# Substitutions in a minibinder against a TFIIB-type zinc ribbon-containing protein

Target, TFIIB-type zinc ribbon-containing protein: MSPAPTRFRDPRSTKYDFTDSVLVRCPRCTRIAHVEVQRTAEQGPSARLFAPRRLVCRACGLSRTWQGRSIEFSGGSHMQARDPYFRLPLWLQVETRHGGLWAYSLEQLELLRQFVGASLRERAPWYDTGQKMTYVARLPAWVKSAKNRDEVLSAIERLRALVVTAG

Starting minibinder: QKREFEFEKNGKPIKIIFDYEEGFNKYIFTLSSDNGLYLEIVEDDDDDDESEIEDEIREFFKFFIESLLDLQ

Modelled complex:
């Protein structure tokens, strides 16, 4: 019995919307650590982007505060991707023969999995809104290619497993 | 391709520099201000016209520039 076609509708999140909670490699013990936004800003989205962040590693007790004014975002296929604040290596990343595959968080990774796994991918509605900068719209071509679906889904599952075993 | 914007806040001018640079298979956009704010965004150059991507990023950041000035 064939399953019903799955459809993906772009929620129009940008990759900048996933920076409130980022999984990184702890610089002291190399175990999983968290970069979390501190104090919810009463201001708009861009003010939240520069809001303070705190790095916490529960495995070794490391804690650091970021209150800087310099933020850097890696490209979608970048190998050895880093968080935008502390510039630490992301926890959720793997190298593939096509380039780097990474996500800031499990939430972002699940969105990626839903997009790659969907049998129907709607392009026109989010194209009609004029937003070409959504996370999904800016994914690398090799990630979006149906011929690579199984390879990408396998890589996503390997990334998800990194958090289960860490935790 | 640098573009400069000058704003006034509390009687003092603030200069913001938006810069665009095309690299190998990527676009690099920077926003910097003379009060020390810096934002860098790298986007992959897969299929899009570079002028369309620059315009989209500029419109995307229009909202952020005014908010960033409030962080002074």
């Amino acid at each position: 019995m064939s399953p019903a076609p799955t459809r993906f509708r772009d929620p129009r999140s940008t990759k900048y919307d996933f920076t409130d909670s980022v999984l990184v490699r702890c610089p002291r013990c190399t175990r999983i650590a968290h970069v979390e936004v501190q104090r919810t800003a009463e201001q708009g989205p861009s003010a939240r982007l520069f809001a303070p962040r705190r790095l916490v590693c529960r495995a070794c007790g490391l804690s650091r505060t970021w209150q800087g004014r310099s933020i850097e975002f890696s490209g979608g296929s970048h190998m050895q991707a880093r968080d935008p604040y502390f510039r630490l290596p992301l926890w959720l990343q793997v190298e593939t023969r096509h380039g780097g595959l990474w996500a800031y968080s499990l939430e972002q990774l699940e969105l990626l999995r839903q997009f790659v796994g969907a049998s129907l991918r709607e392009r026109a509605p989010w194209y009609d809104t004029g937003q070409k900068m959504t996370y999904v719209a800016r994914l690398p071509a090799w990630v979006k290619s149906a011929k690579n679906r199984d390879e990408v889904l396998s890589a996503i599952e390997r990334l998800r497993a990194l958090v289960v075993t860490a935790g | 391709q640098k573009r400069e914007f000058e704003f006034e806040k509390n009687g003092k001018p603030i200069k913001i520099i938006f810069d665009y640079e095309e690299g190998f298979n990527k676009y690099i956009f920077t926003l910097s201000s003379d009060n020390g704010l810096y934002l860098e965004i790298v986007e992959d150059d897969d299929d899009d016209d570079e002028s369309e991507i620059e315009d989209e990023i500029r419109e995307f950041f229009k909202f952020f520039i005014e908010s960033l000035l409030d962080l002074q």

All the structures and binding effects described here were computed, and none was measured.

## F to I at position 63

The first substitution replaced F63, on the binder's helix, which only grazed target S46. The calculation rated the design about level with the starting one, which stayed in place. I63 lightly touched target L49 instead, so one marginal contact had apparently been traded for another.

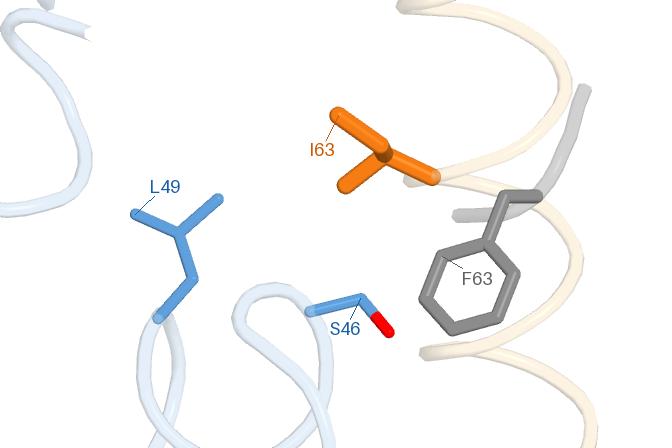
F to I at position 63 near target S46 and L49, with the old binder laid onto the new pose, the old side chain gray, the new one orange and target residues blue. In every panel, a dashed line is a polar contact in that particular model; the text follows the consensus of the predictions, so the two can differ.

## N to F at position 35 and E to T at position 40

Binder loop residue N35 brushed target R69. E40, on the binder's fourth strand, formed backbone hydrogen bonds with target I71 and F73 and lay against the similarly charged E72. Changing both left predicted binding essentially unchanged. F35 made a backbone hydrogen bond to R69, T40 kept the strand pairing without the charge repulsion, and binder D70 met target S46. These apparent gains added up to no advantage.

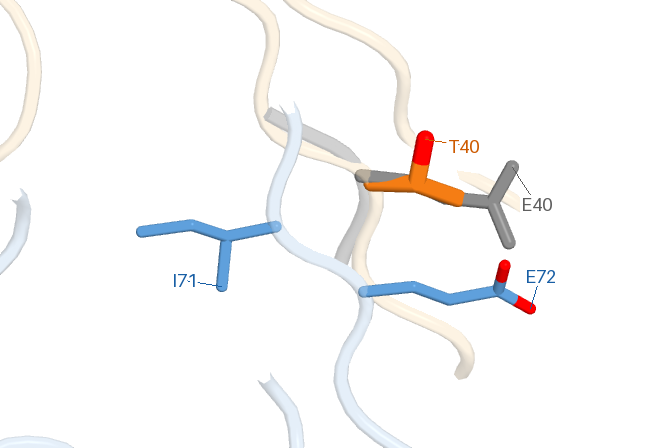
E to T at position 40, with target I71 and E72.

## E to N at position 40

This design changed only binder E40, the strand residue pressed against target E72. It performed much like the start in silico. N40 preserved the backbone bonds to target I71 and F73 and still rested on E72. Since removing the charge brought no benefit, the repulsion probably cost little.

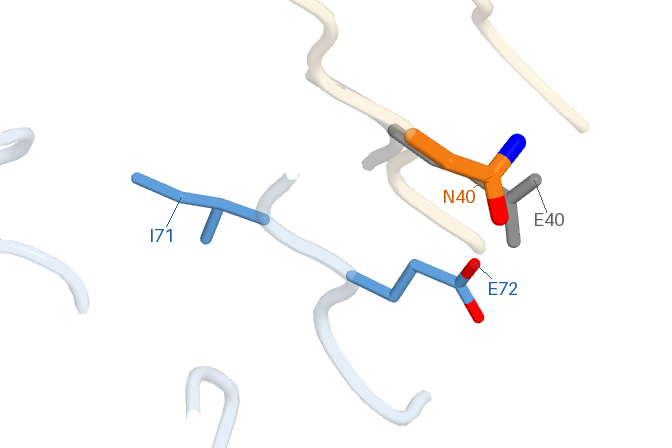
E to N at position 40, with target I71 and E72.

## D to E at position 44

At the end of the same binder strand, D44 hydrogen-bonded to both the backbone and side chain of target S77. Lengthening it made no real difference to the prediction. E44 kept the bond to the backbone, lost the other, and lay along target G75, G76 and S77. The extra packing may have offset the lost bond.

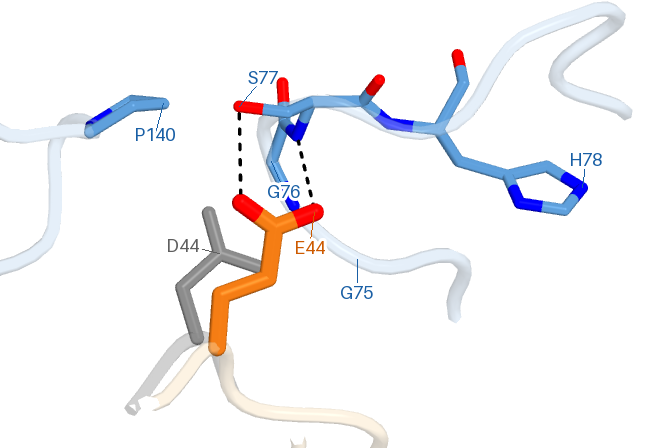
D to E at position 44, with target G75, G76, S77, H78 and P140.

## I to L at position 53

I53, in the binder's helix, had no consistent contact with the target. With leucine there, the design was neither a better nor a poorer predicted binder. L53 just reached target R138, while binder D46 lost its hydrogen bond to the backbone of target A141. The swap was probably too conservative and peripheral to matter.

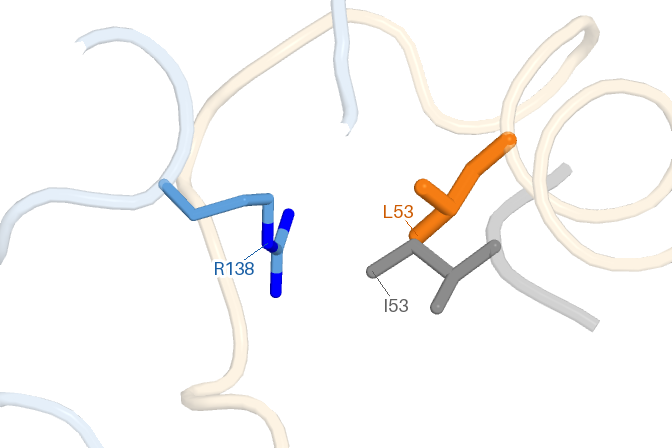
I to L at position 53, with target R138.

## N to D at position 35 and E to Q at position 43

Binder N35 skimmed target R69, while strand residue E43 formed salt bridges with target K15 and R138. The calculation showed no preference for the double substitution. D35 gained a salt bridge to R69, and Q43 gave up the ionic pairs but rested on R138 and hydrogen-bonded to its backbone. Binder K26, Y38 and E52 also picked up contacts with target H78, E72 and K132, respectively. Gains and losses may have balanced.

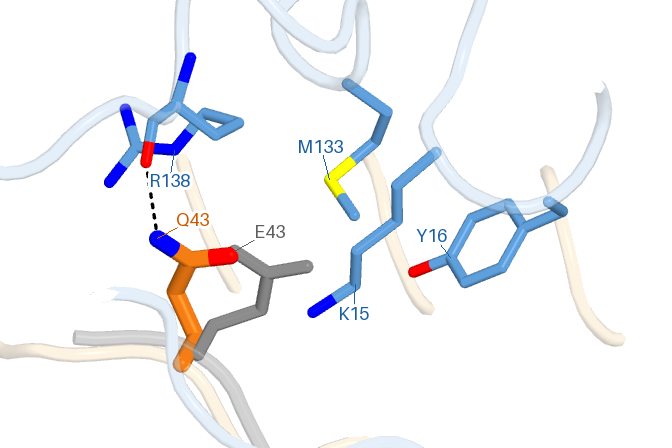
E to Q at position 43, with target K15, Y16, M133 and R138.

## D to T at position 48 and S to G at position 67

Binder loop residue D48 formed a salt bridge with target R138, and helix residue S67 sat at the edge of target S46. Predicted binding held steady when both were replaced. T48 hardly reached R138, and G67 made faint contact with target S46 and A47. Binder F63 gained a backbone hydrogen bond to S46 and F64 settled on target L49, perhaps compensating for the salt bridge.

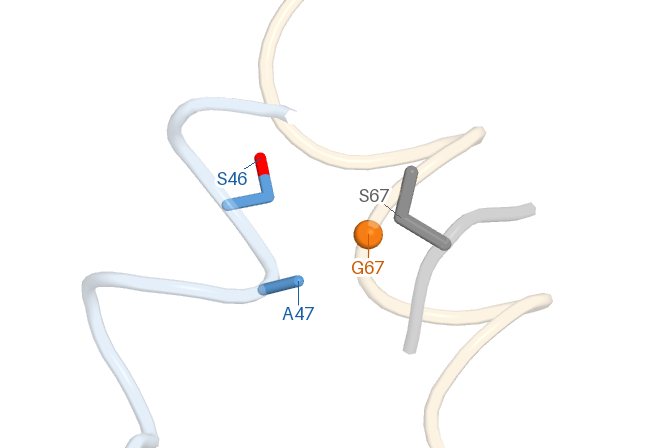
S to G at position 67, with target S46 and A47.

## G to Y at position 36

G36 began the binder's fourth strand and lightly touched target R69. Tyrosine there was strongly disfavored by the calculation, and the starting design remained the best so far. The complex could no longer be modelled reliably, leaving no contacts to interpret. Glycine may have allowed a backbone shape or close approach that a bulky ring could not.

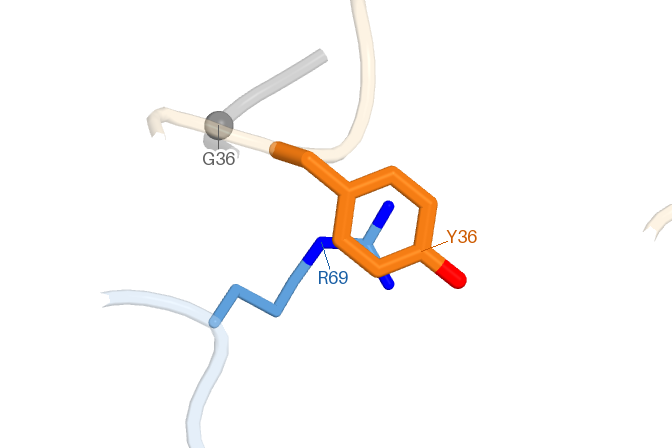
G to Y at position 36 near target R69, with the variant laid onto the earlier design's pose.

## D to A at position 70 and Q to D at position 72

Neither binder D70, at the helix's end, nor the terminal Q72 had a lasting target contact. The design carrying both substitutions was a better predicted binder and became the best design so far. A70 nestled against target A47, binder L39 gained packing on target L49, and binder D72 stayed clear of the target. A small nonpolar side chain plausibly suited A47 better than a carboxylate, but neither substitution was tested alone.

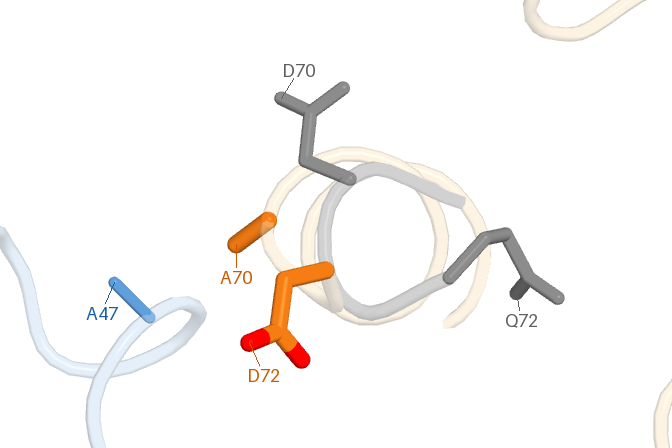
D to A at position 70 and Q to D at position 72, with target A47 and the old binder laid onto the new pose.

## E to F at position 43

In the design now carrying A70 and D72, binder E43 formed a salt bridge with target K15. Phenylalanine underperformed in silico and was dropped. F43 merely brushed K15, binder V42 lost contact with target G75, and D46 let go of target A141, although E56 gained packing on target R138. Glutamine had been tolerated here in a double substitution, so the likely problem was a nonpolar ring in charged surroundings, more than the missing charge alone.

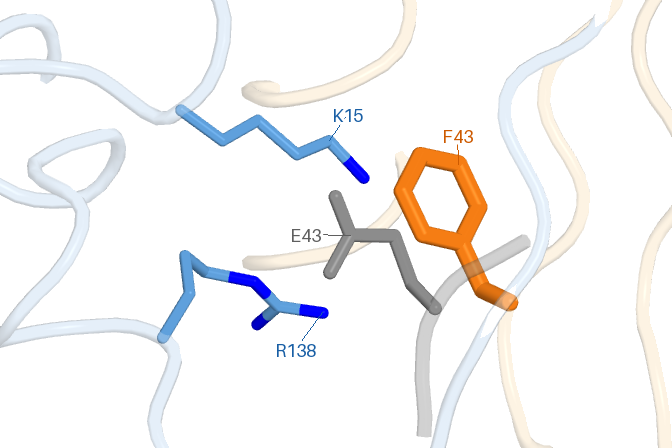
E to F at position 43, with target K15 and R138.

## F to H at position 60

F60, midway along the binder's helix, made only slight contact with target Y16 in the best design so far. Histidine was predicted to strengthen binding and was carried forward. H60 hydrogen-bonded to Y16, which a phenylalanine ring cannot do in the same way. Binder E56 gained packing on target R138, while L39 and I41 lost theirs on target L49 and Y16. The new polar bond probably outweighed those losses.

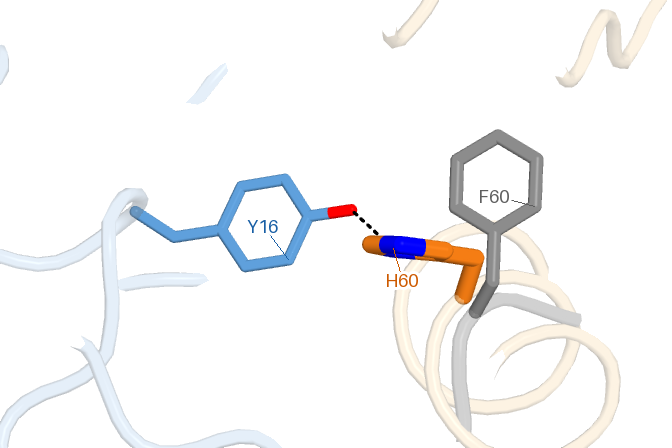
F to H at position 60, with target Y16.

## K to R at position 26

K26, on the binder's third strand, had no persistent target contact. Arginine produced a much poorer predicted binder and was not kept. R26 only grazed target H78. Binder D44 lost contacts with target G76 and S77, and N35 its bond to target R69, while I41 and E43 gained contacts with target Y16 and E43 bridged to R138. The larger group may have disturbed the strand's ends, but these mixed changes did not explain so large a drop.

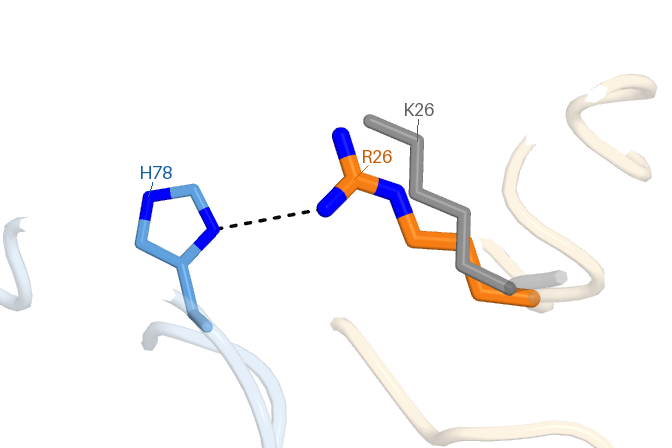
K to R at position 26, with target H78.

## E to W at position 66

Binder E66, late in the helix, sat just within reach of target S46. Tryptophan came out about even with the best design so far, which was retained. W66 rested on S46 and the pose shifted. Binder L39 took over target F50 from L37, E40 bonded to the backbone of target R69 as N35 let go, and K26 bridged to target E72. The ring seemed to rearrange the interface without improving it.

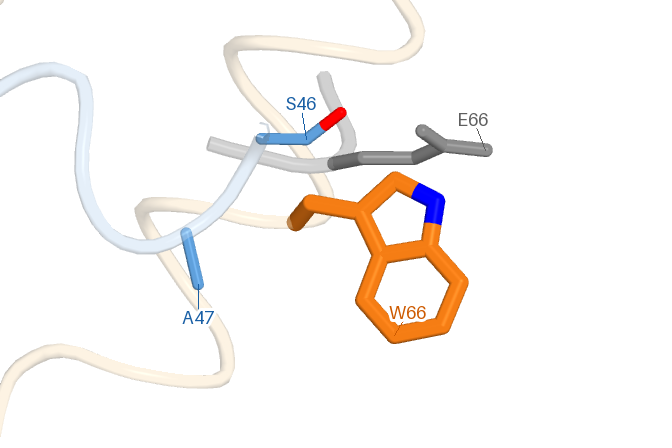
E to W at position 66, with target S46 and A47.

## E to N at position 40, with H60, A70 and D72 present

Binder E40 still paired with the backbone of target I71 and F73 and lay beside E72. Asparagine again had no appreciable effect on predicted binding and was not adopted. N40 kept the pairing and the packing, reinforcing the inference that the neighboring negative charges were a minor burden.

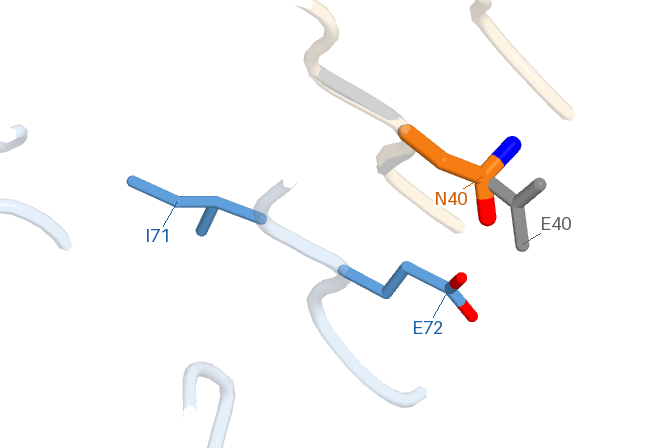
E to N at position 40, with target I71 and E72.

## E to D at position 40

Here the same binder E40, facing target E72, was shortened with its charge intact. This was predicted to weaken binding sharply, so E40 stayed. The binder adopted a different pose in which D40 lost the strand pairing, bridged to target K15, hydrogen-bonded to Y16 and packed against Y16 and F73. Neither length nor charge alone accounted for this, since asparagine and glutamate both worked in the model. A charge held close to the backbone, in a residue poorly suited to strands, may have destabilized the pairing.

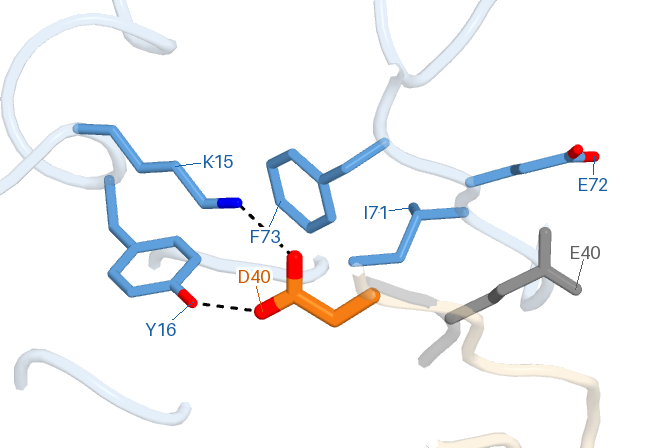
E to D at position 40, with target K15, Y16, I71, E72 and F73.

## L to R at position 39 and F to Q at position 63

Binder strand residue L39 packed against target I71 and F73, and F63 by now lay against target Y16, P45, S46 and L49. The calculation heavily disfavored the pair, which was discarded. No dependable pose emerged. Placing charged and polar groups against largely hydrophobic surfaces was the likely cause, though either substitution could have been responsible.

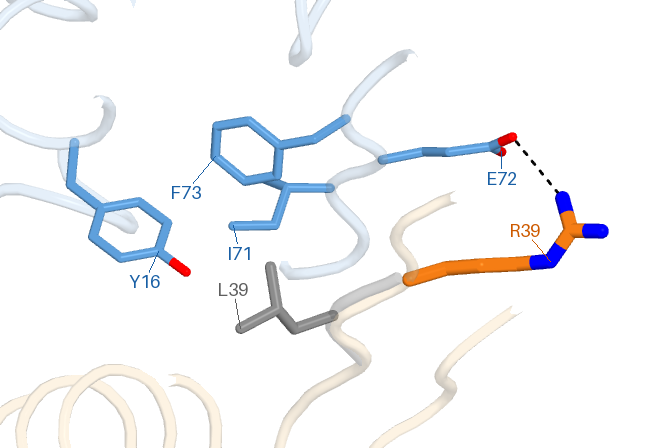
L to R at position 39, with target Y16, I71, E72 and F73.

## Y to D at position 38 and F to L at position 64

Binder Y38 formed backbone hydrogen bonds with target R69 and I71 and covered S70, while helix residue F64 rested on target F50. The design underperformed the best design so far and was set aside. In the shifted computed pose, L64 still met F50, but D38 lost the pairing and scarcely touched R69. Binder L39 slid from target I71 to F50 and R69, and N35 and L37 lost contacts. This suggested another strand disrupted by aspartate, although L64 may have contributed.

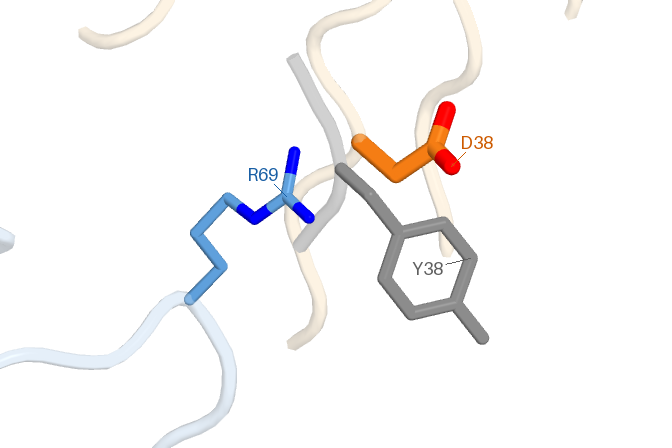
Y to D at position 38, with target R69 and the old binder laid onto the new pose.

## E to L at position 56

E56, in the binder's helix, lay against target M133 and R138 and formed a salt bridge with the latter. Leucine was favored by the calculation, giving a new best design so far. L56 kept the packing, and binder E43 took up a salt bridge to R138. Binder D44 gained hydrogen bonds with target G76 and R138, while D46 lost its bond to target A141. Leucine probably better matched the methionine and the arginine's hydrocarbon stem, leaving the charge to other acidic residues.

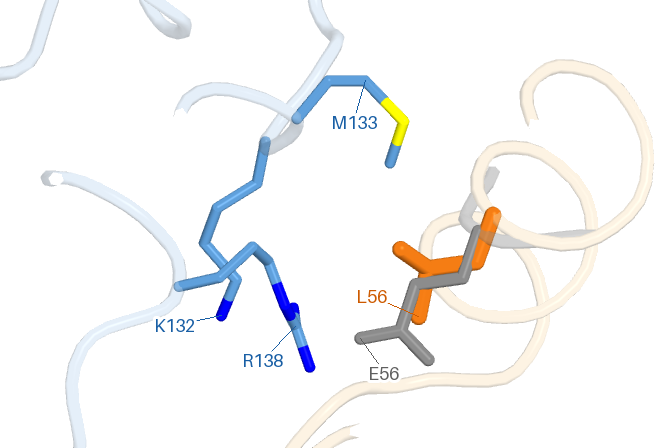
E to L at position 56, with target K132, M133 and R138.

## F to I at position 63, with L56, H60, A70 and D72 present

Binder F63, a marginal contact at the start, now touched target Y16, P45, S46 and L49. Isoleucine nevertheless left the prediction about the same, and F63 was retained. I63 held on to Y16 only, and binder F64 and S67 lost packing on target F50 and L49. Binder E66 gained packing and a hydrogen bond with target S46, which may have compensated.

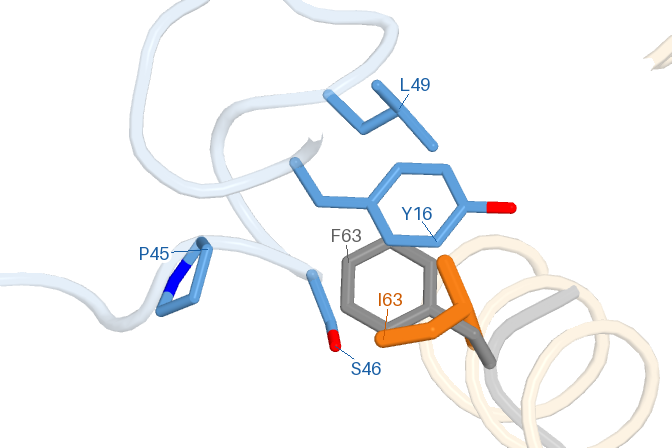
F to I at position 63, with target Y16, P45, S46 and L49.

## The final design and what the predictions favor

Best design overall: QKREFEFEKNGKPIKIIFDYEEGFNKYIFTLSSDNGLYLEIVEDDDDDDESEIEDLIREHFKFFIESLLALD

It carried L56, H60, A70 and D72, and was a far better predicted binder than the start, with a confidently modelled interface.

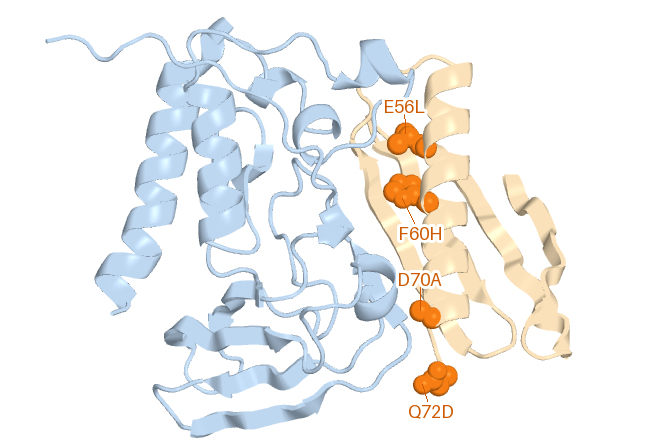
The whole final complex, with the target pale blue, the binder pale orange and the side chains that differ from the start as orange spheres.

The predictions favor a binder strand paired with the target's backbone at R69, I71 and F73, through positions 38, 40 and 42. Hydrophobic L37, L39 and I41 covered target F50, I71 and F73. Position 40 accepted glutamate, asparagine or, in a double substitution, threonine. Position 43 suited a polar side chain near target K15 and R138, and acidic binder residues 46, 48 and 52 complemented target K132, R138 and K144.

Along the helix, the calculations favor leucine at 56 against target M133, a hydrogen-bonding histidine at 60 for Y16, and nonpolar residues at 63 and 64 near L49 and F50. Alanine at 70 fitted against target A47, though its benefit was seen only together with D72.

They argue against tyrosine at 36, aspartate at 40, phenylalanine at 43 and arginine at 26, and against the combinations of R39 with Q63 and D38 with L64. Preserving the strand pairing appeared to matter more than removing the charge repulsion beside it.